Side-chain swaps in a minibinder against an RGS domain-containing protein

The target was an RGS domain-containing protein from Euteleostomi.

Target sequence: MQDGMKIFQAYLKSEFSDENIEFWLVCEDYKKMKSSFRMSSRAKKIFKRYIQAEAPREINIDHNTRELIRRNMKTPDSLCFDDARRIVYGLMEKDSYPRFLRSDLYQDLLESTSESVQM

Starting minibinder: MSEVDRALEEEEKKVFPLLMEGFAVASSGEGNQEALRSINSRLNSALYRVRAYRLIRRGDWEALRRLLRQ

Predicted structure:
Amino acid sequence: MQDGMKIFQAYLKSEFSDENIEFWLVCEDYKKMKSSFRMSSRAKKIFKRYIQAEAPREINIDHNTRELIRRNMKTPDSLCFDDARRIVYGLMEKDSYPRFLRSDLYQDLLESTSESVQM
Amino acid sequence: MSEVDRALEEEEKKVFPLLMEGFAVASSGEGNQEALRSINSRLNSALYRVRAYRLIRRGDWEALRRLLRQ
């Protein structure tokens, strides 16, 4: 029996949009950090990997959001990525997820749970 | 059957935040097996109701009866 989480993650990879879930997850971990020094170092790494123009895993956000994050990199707090986190959550919820619901992967997930004893 | 369509849409909307919560818990690395089990239970319940509503919508009563016997 296949896990619904694994199926959705595989779908995101097949759509070349797994940077959104990757970014969202690193932001969830970032918010839990206690050390302001380690937080500053981590924030700059997140910015370079996902936010700055031409980042290797650049997420799709507007210029104003990107600029605000850039300015916050001087003294990053726990919420400096929160607007971007909400944007990529919305992209997945309003775009990727509805396409997933129409996909063969989702249909197979629904059918396989009723036929799990058959191979 | 606008009521079945609305119910199906509402159930499918509940699945997305459960998936995202599951990813967040799984990635934490804290060995939160109880939380993962709870999320999987809620996800399975939502998917079960989605299957039931889809069968009702298309009128497949044999499949629906089989599902309800589980």
């Amino acid at each position: 029996m296949q896990d619904g989480m694994k199926i959705f993650q595989a779908y995101l990879k097949s759509e070349f949009s797994d940077e959104n879930i990757e970014f969202w997850l690193v932001c969830e971990d970032y918010k839990k950090m206690k050390s302001s020094f380690r937080m500053s170092s981590r924030a700059k790494k997140i910015f370079k990997r996902y936010i700055q123009a031409e980042a290797p895993r650049e997420i799709n956000i507007d210029h104003n959001t990107r600029e605000l994050i850039r300015r916050n990199m001087k003294t990053p707090d726990s919420l400096c990525f929160d607007d971007a986190r909400r944007i990529v959550y919305g992209l997945m919820e309003k775009d990727s997820y509805p396409r997933f619901l129409r996909s063969d992967l989702y249909q197979d997930l629904l059918e396989s749970t009723s036929e799990s004893v058959q191979m | 059957m606008s009521e079945v369509d609305r119910a199906l849409e509402e159930e499918e909307k509940k699945v997305f935040p459960l998936l995202m919560e599951g990813f967040a818990v799984a990635s934490s690395g804290e060995g939160n097996q109880e939380a993962l089990r709870s999320i999987n239970s809620r996800l399975n319940s939502a998917l079960y109701r989605v299957r039931a509503y889809r069968l009702i919508r298309r009128g497949d009563w044999e499949a629906l009866r089989r599902l309800l016997r589980q």

All structures and binding effects described here were computed, and none was measured.

1. The first candidate carried F16->W + F23->I + A26->K + I39->V. Binder F16, on helix 1, lay against target F8, Y89, M92, E93 and Y97, and F23 against target M5, F8, Q9, I21 and L25. This sequence was predicted to bind more tightly than the start and became the reference, the design on which further swaps were made. W16 kept those neighbours and added a hydrogen bond to target Y89, while K26 formed a salt bridge with target D3, despite lying near the like charge of target K6. Either bond may have helped. I23 gave up target F8, and V39 made no steady contact.

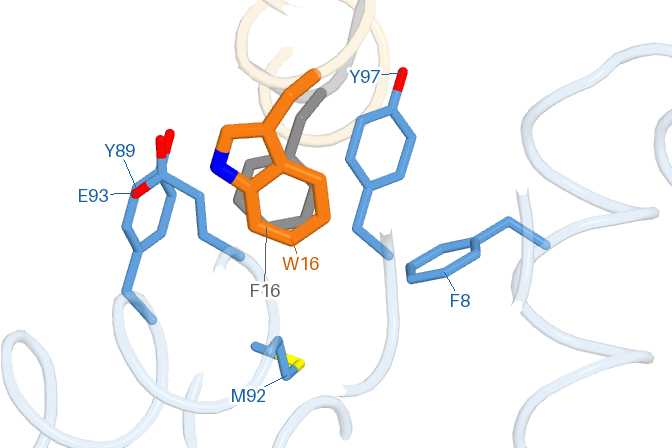
F16->W beside target F8, Y89, M92, E93 and Y97, with the old side chain gray, the new one orange and target residues blue. Each close-up shows one of several predicted models, with close polar atoms joined by dashes; the text counts only contacts that most of the models share.

2. Next came I23->L + S27->R + S28->E + R51->Q. Binder I23 and S27 both touched target L25, and R51 rested on target L110. Binding was expected to be on par with that of the reference, which was retained. R27 and E28 formed salt bridges with target D29 and K32 respectively, while L23 lost target L25. Ion pairs must repay the cost of shedding water, which may explain the lack of net gain.

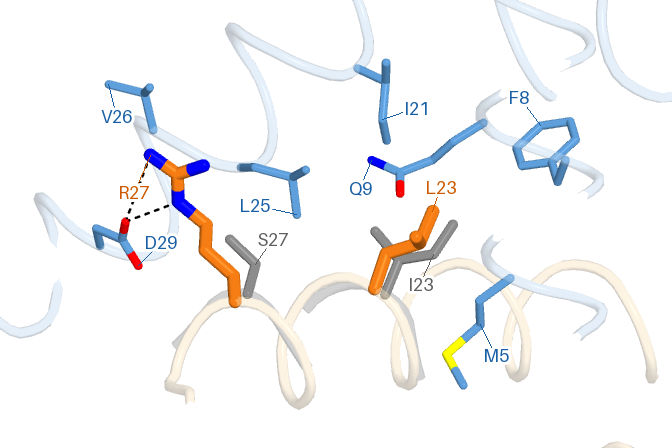
I23->L and S27->R with target M5, Q9, I21, L25 and D29.

3. The swaps P17->V + M20->E + I23->L + S28->H included binder M20, which nestled against target I21, W24 and Y89. Predicted affinity sank far below that of the reference. E20 lost target I21 and W24, L23 kept only target Q9, and binder W16 lost its packing against target Y89, M92 and E93. A charge in this hydrophobic patch probably cost more than a new hydrogen bond from H28 to target D29 could return.

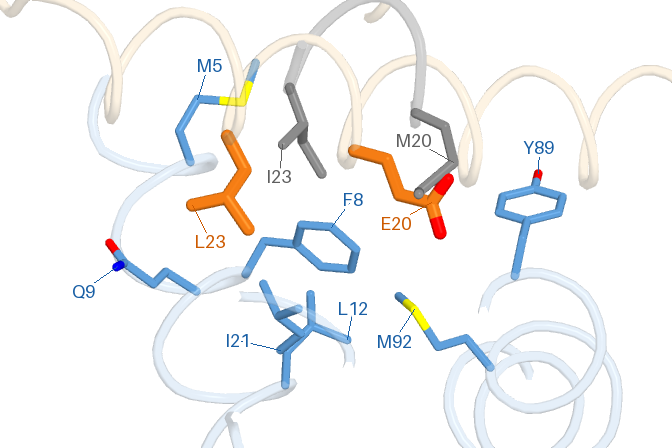
I23->L and M20->E with target M5, F8, Q9, I21 and Y89.

4. In L19->E + S27->N + S28->H + Q70->M, the most engaged residue replaced was binder L19, which contacted target M5, F8 and Y97. The sequence was predicted to bind far more loosely than the reference. No reliable bound arrangement emerged, so the new contacts were unknown. Burying a carboxylate among methionine and aromatic side chains was a plausible cause.

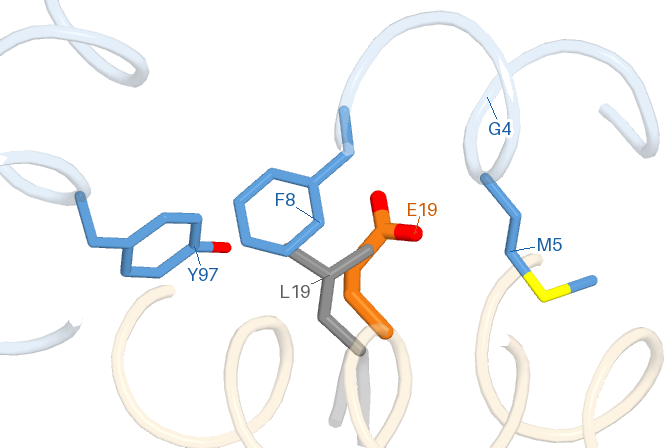
L19->E with target G4, M5, F8 and Y97.

5. This candidate combined I23->T + K26->P + R54->E + R69->K. Binder K26 paired with target D3, while R54, on helix 2, hydrogen-bonded to target Q107 and leaned on L110. Binding was expected to be much weaker than the reference's. P26 lost the salt bridge, E54 only grazed its partners, and T23 lost target M5. Proline may also have strained helix 1, but these effects could not be separated.

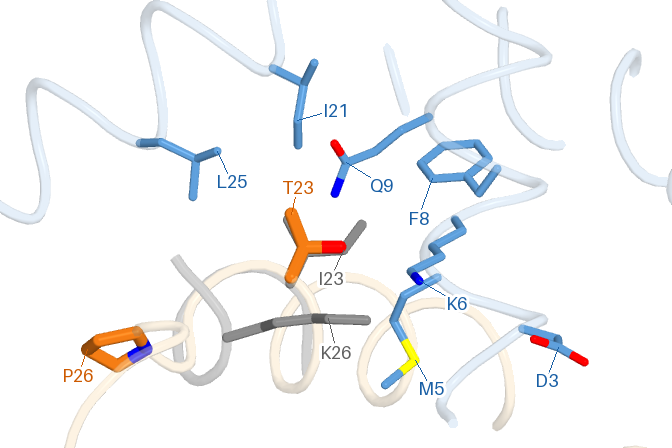
I23->T and K26->P with target D3, M5, K6, Q9, I21 and L25.

6. The set I23->V + L36->H + R51->K + R69->M altered binder I23, beside target M5, Q9, I21 and L25, and binder R51, beside target L110. Computed affinity fell below that of the reference. V23 kept the same partners, and K51 gained hydrogen bonds to the target backbone at L110, E111 and T113, although binder L19 lost target M5. The contacts did not clearly explain the decline.

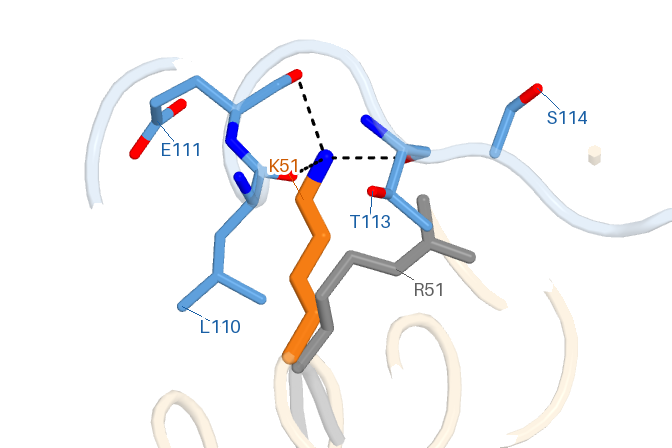
R51->K with target L110, E111, T113 and S114.

7. The swaps E12->K + P17->Y + M20->F + I23->R all lay on helix 1. Binder E12 hydrogen-bonded to target Y97 and Y106, while M20 and I23 shared target I21. The modelled sequence bound far more loosely than the reference. The binder shifted: K12 lacked both hydrogen bonds, F20 left target W24 and Y89, and W16 lost its bond to Y89. Extra bulk at 20 and charge at 23 may have unseated the helix.

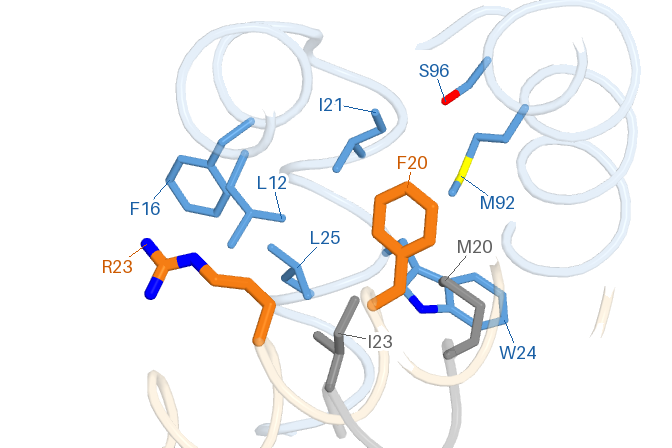
M20->F and I23->R with target L12, I21, W24, L25 and M92.

8. The candidate M20->W + K26->R + S28->R + L47->I changed the binder methionine facing target I21, W24 and Y89, and the lysine paired with target D3. Expected binding was much weaker than the reference's. The binder could not be placed with confidence. A rigid indole may not have fitted where flexible methionine did, consistent with the F20 candidate, though neither swap was tested alone.

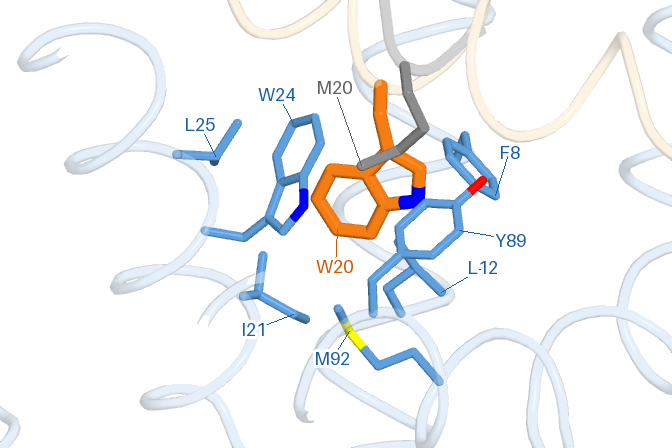
M20->W with target F8, I21, W24, Y89 and M92.

9. The swaps N40->K + S41->R + N44->R + I56->E lay on helix 2. Binder N40 brushed target M5, and the others had no steady contact. Predicted affinity rose above that of the reference, and this candidate became the new reference. K40 settled against target M5, and R44 hydrogen-bonded to target S114, while R41 and E56 remained unengaged. Binder L47 also gained target Y106 and T113, and Y48 gained S114. Closer seating of helix 2 probably outweighed the loss of the hydrogen bond from binder E12 to target Y106.

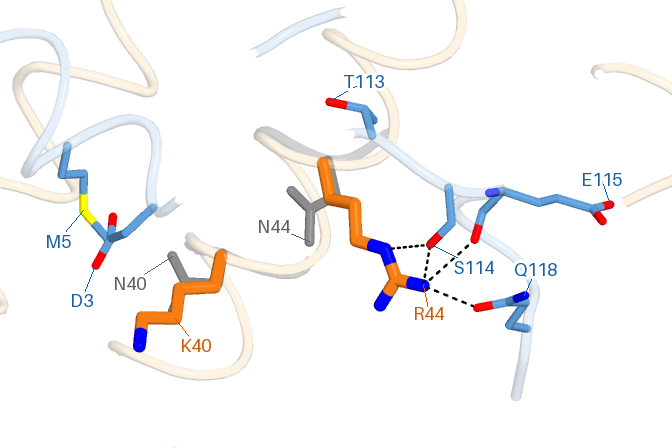
N44->R and N40->K with target D3, M5, T113, S114 and E115.

10. In M1->P + A7->G + W16->F + S27->A, binder W16 had hydrogen-bonded to target Y89, and S27 had touched target L25. The sequence was predicted to bind about as tightly as the reference, which stayed in place. F16 kept the same packing without that bond, A27 still met L25, and binder M20 regained target M92. Aromatic packing therefore seemed to matter more at position 16 than the extra hydrogen bond.

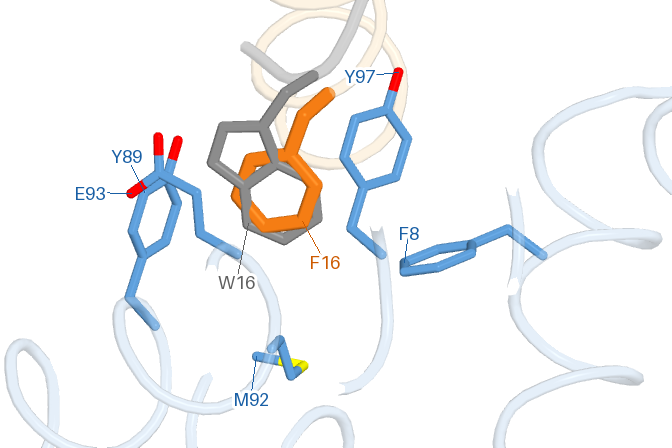
W16->F with target F8, Y89, M92, E93 and Y97.

11. The next candidate carried E12->L + L43->I + R54->Y + Q70->N. Binder E12 contacted target Y97 and L101. R54 hydrogen-bonded to target Q107 and the L101 backbone while lying across Y106 and L110. Binding was expected to be far weaker than the reference's, and no dependable complex was obtained. Tyrosine probably could not reproduce arginine's reach and multiple hydrogen bond donors, although the swap at 12 may also have contributed.

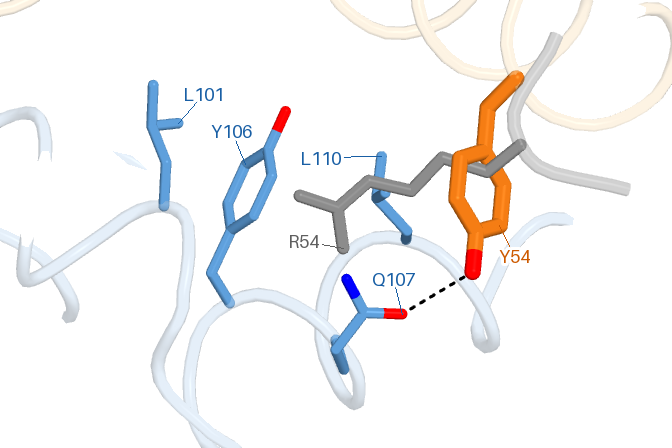
R54->Y with target L101, Y106, Q107 and L110.

12. The swaps W16->Y + L19->E + I23->L + Q70->S ran mostly along the contact face of helix 1, where L19 now touched target G4, M5, F8 and Y97. Modelled affinity sank far below that of the reference. Y16 preserved the aromatic packing, but E19 lost target G4 and Y97, and L23 lost target Q9 and L25. As in candidate 4, glutamate in a nonpolar site was the likeliest cause.

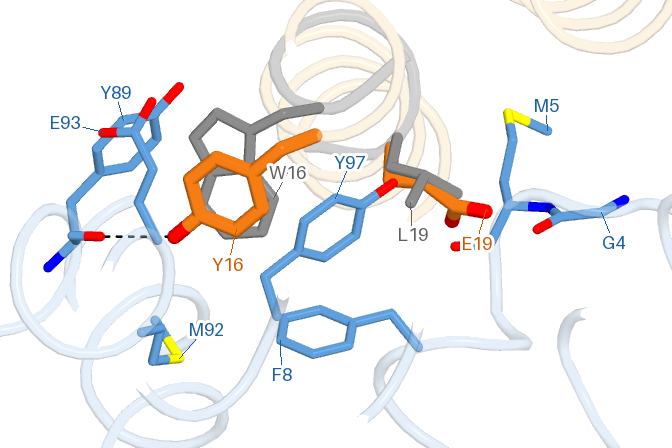
W16->Y and L19->E with target G4, M5, F8, Y89 and Y97.

13. This candidate combined E12->L + A24->E + K26->M + Q70->K. Binder E12 lay against target L101, A24 against target W24, and K26 beside target D3. The sequence was predicted to bind far more loosely than the reference. Its placement was too uncertain to assign contacts. Possible causes included a larger, charged residue crowding target W24, removal of the D3 salt bridge, and the leucine at 12 shared with candidate 11.

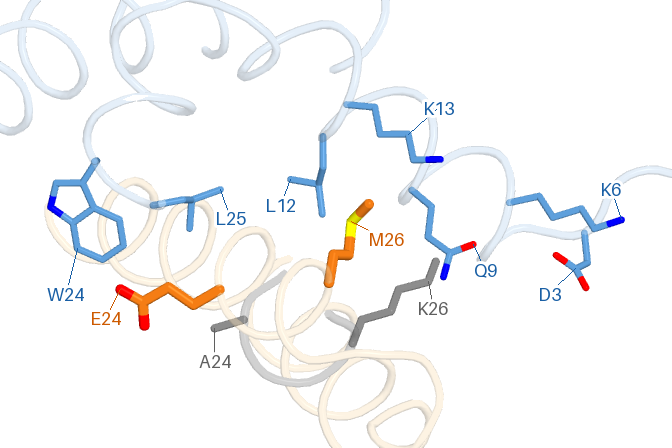
K26->M and A24->E with target D3, K6, W24 and L25.

14. In V15->P + K26->Y + R44->M + L67->S, binder V15 had touched target Y97, K26 had paired with target D3, and R44 had bonded to target S114. Expected binding was weaker than the reference's. P15 barely reached Y97, and both polar links disappeared. M44 met target L109, but binder L47 lost target L109, L110 and T113. A proline within helix 1 and looser packing of helix 2 may both have counted.

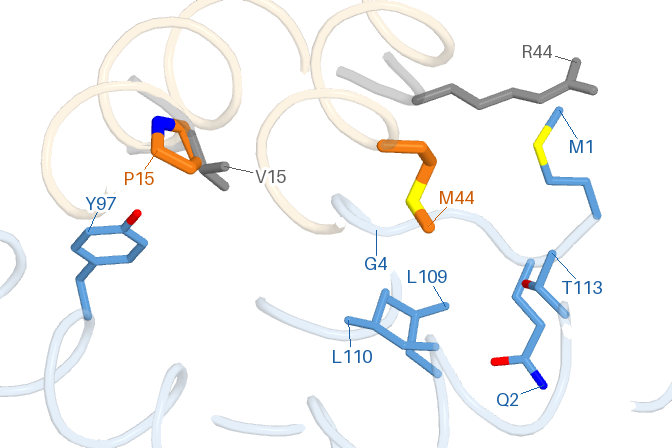
R44->M and V15->P with target Y97, L109, L110 and T113.

15. The set L19->M + S45->G + Y48->H + Q70->N altered binder L19, against target G4, M5, F8 and Y97, and binder Y48, against target S114 and E115. Predicted affinity dropped below that of the reference. M19 kept all its partners except G4, H48 had no lasting contact, and binder L47 lost target Y106 and L109. Helix 2 probably lost some grip, perhaps compounded by glycine's low helix propensity.

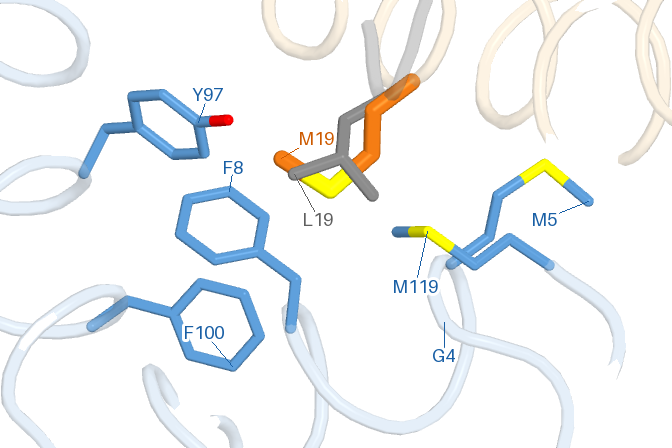
L19->M with target G4, M5, F8 and Y97.

16. The swaps E12->M + S45->L + L47->A + R51->Q included binder L47, which contacted target Y106, L109, L110 and T113, and R51, which hydrogen-bonded to the target backbone at L110, E111 and T113. The sequence was computed to bind far more loosely than the reference. M12 kept the contacts of E12, but A47 made no steady contact and Q51 only skimmed L110. Because Q51 had appeared without net harm in candidate 2, shortening L47 seemed the likelier cause, though R51 had been less engaged in that earlier reference.

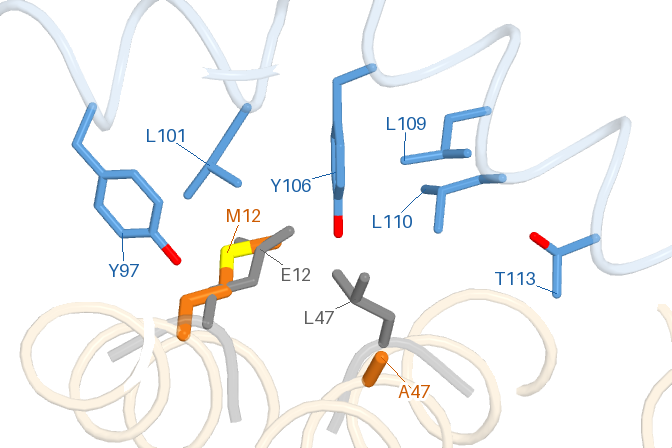
L47->A and E12->M with target Y97, L101, Y106, L109, L110 and T113.

The best design by prediction was candidate 9, whose interface was modelled with confidence. It carried F16->W + F23->I + A26->K + I39->V together with N40->K + S41->R + N44->R + I56->E.

Final sequence: MSEVDRALEEEEKKVWPLLMEGIAVKSSGEGNQEALRSVKRRLRSALYRVRAYRLERRGDWEALRRLLRQ

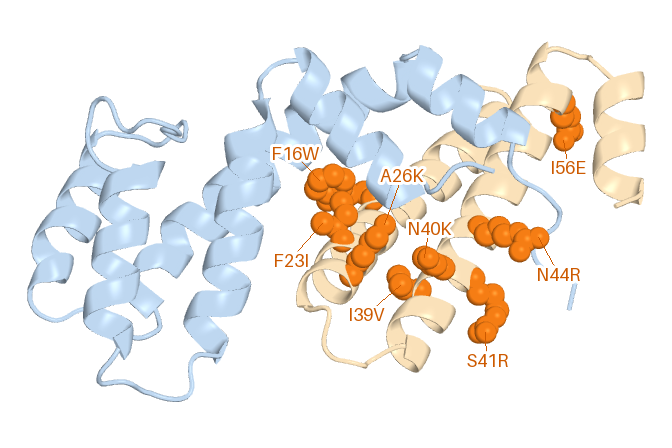
The final complex, with the target pale blue, the binder pale orange and side chains that differ from the start as orange spheres.

On binder helix 1, the predictions favoured a closely fitted hydrophobic face: tryptophan or phenylalanine at 16 against target F8, Y89, M92 and Y97, leucine at 19, flexible methionine at 20, isoleucine at 23 and a small residue at 24 against target W24. Glutamate at 12 and a lysine at 26, paired with target D3, flanked that face. On helix 2, they favoured leucine at 47 and tyrosine at 48 along the target stretch from Y106 to E115, lysine at 40 against target M5, and arginines at 44, 51 and 54 supplying hydrogen bonds.

Since swaps came in groups, each positional preference remained an inference. The predictions disfavoured candidates with charge at binder positions 19, 20, 23 or 24, aromatic bulk at 20, new prolines in helix 1, replacement of R54 or truncation of L47. Extra salt bridges from positions 27 and 28 brought no evident gain.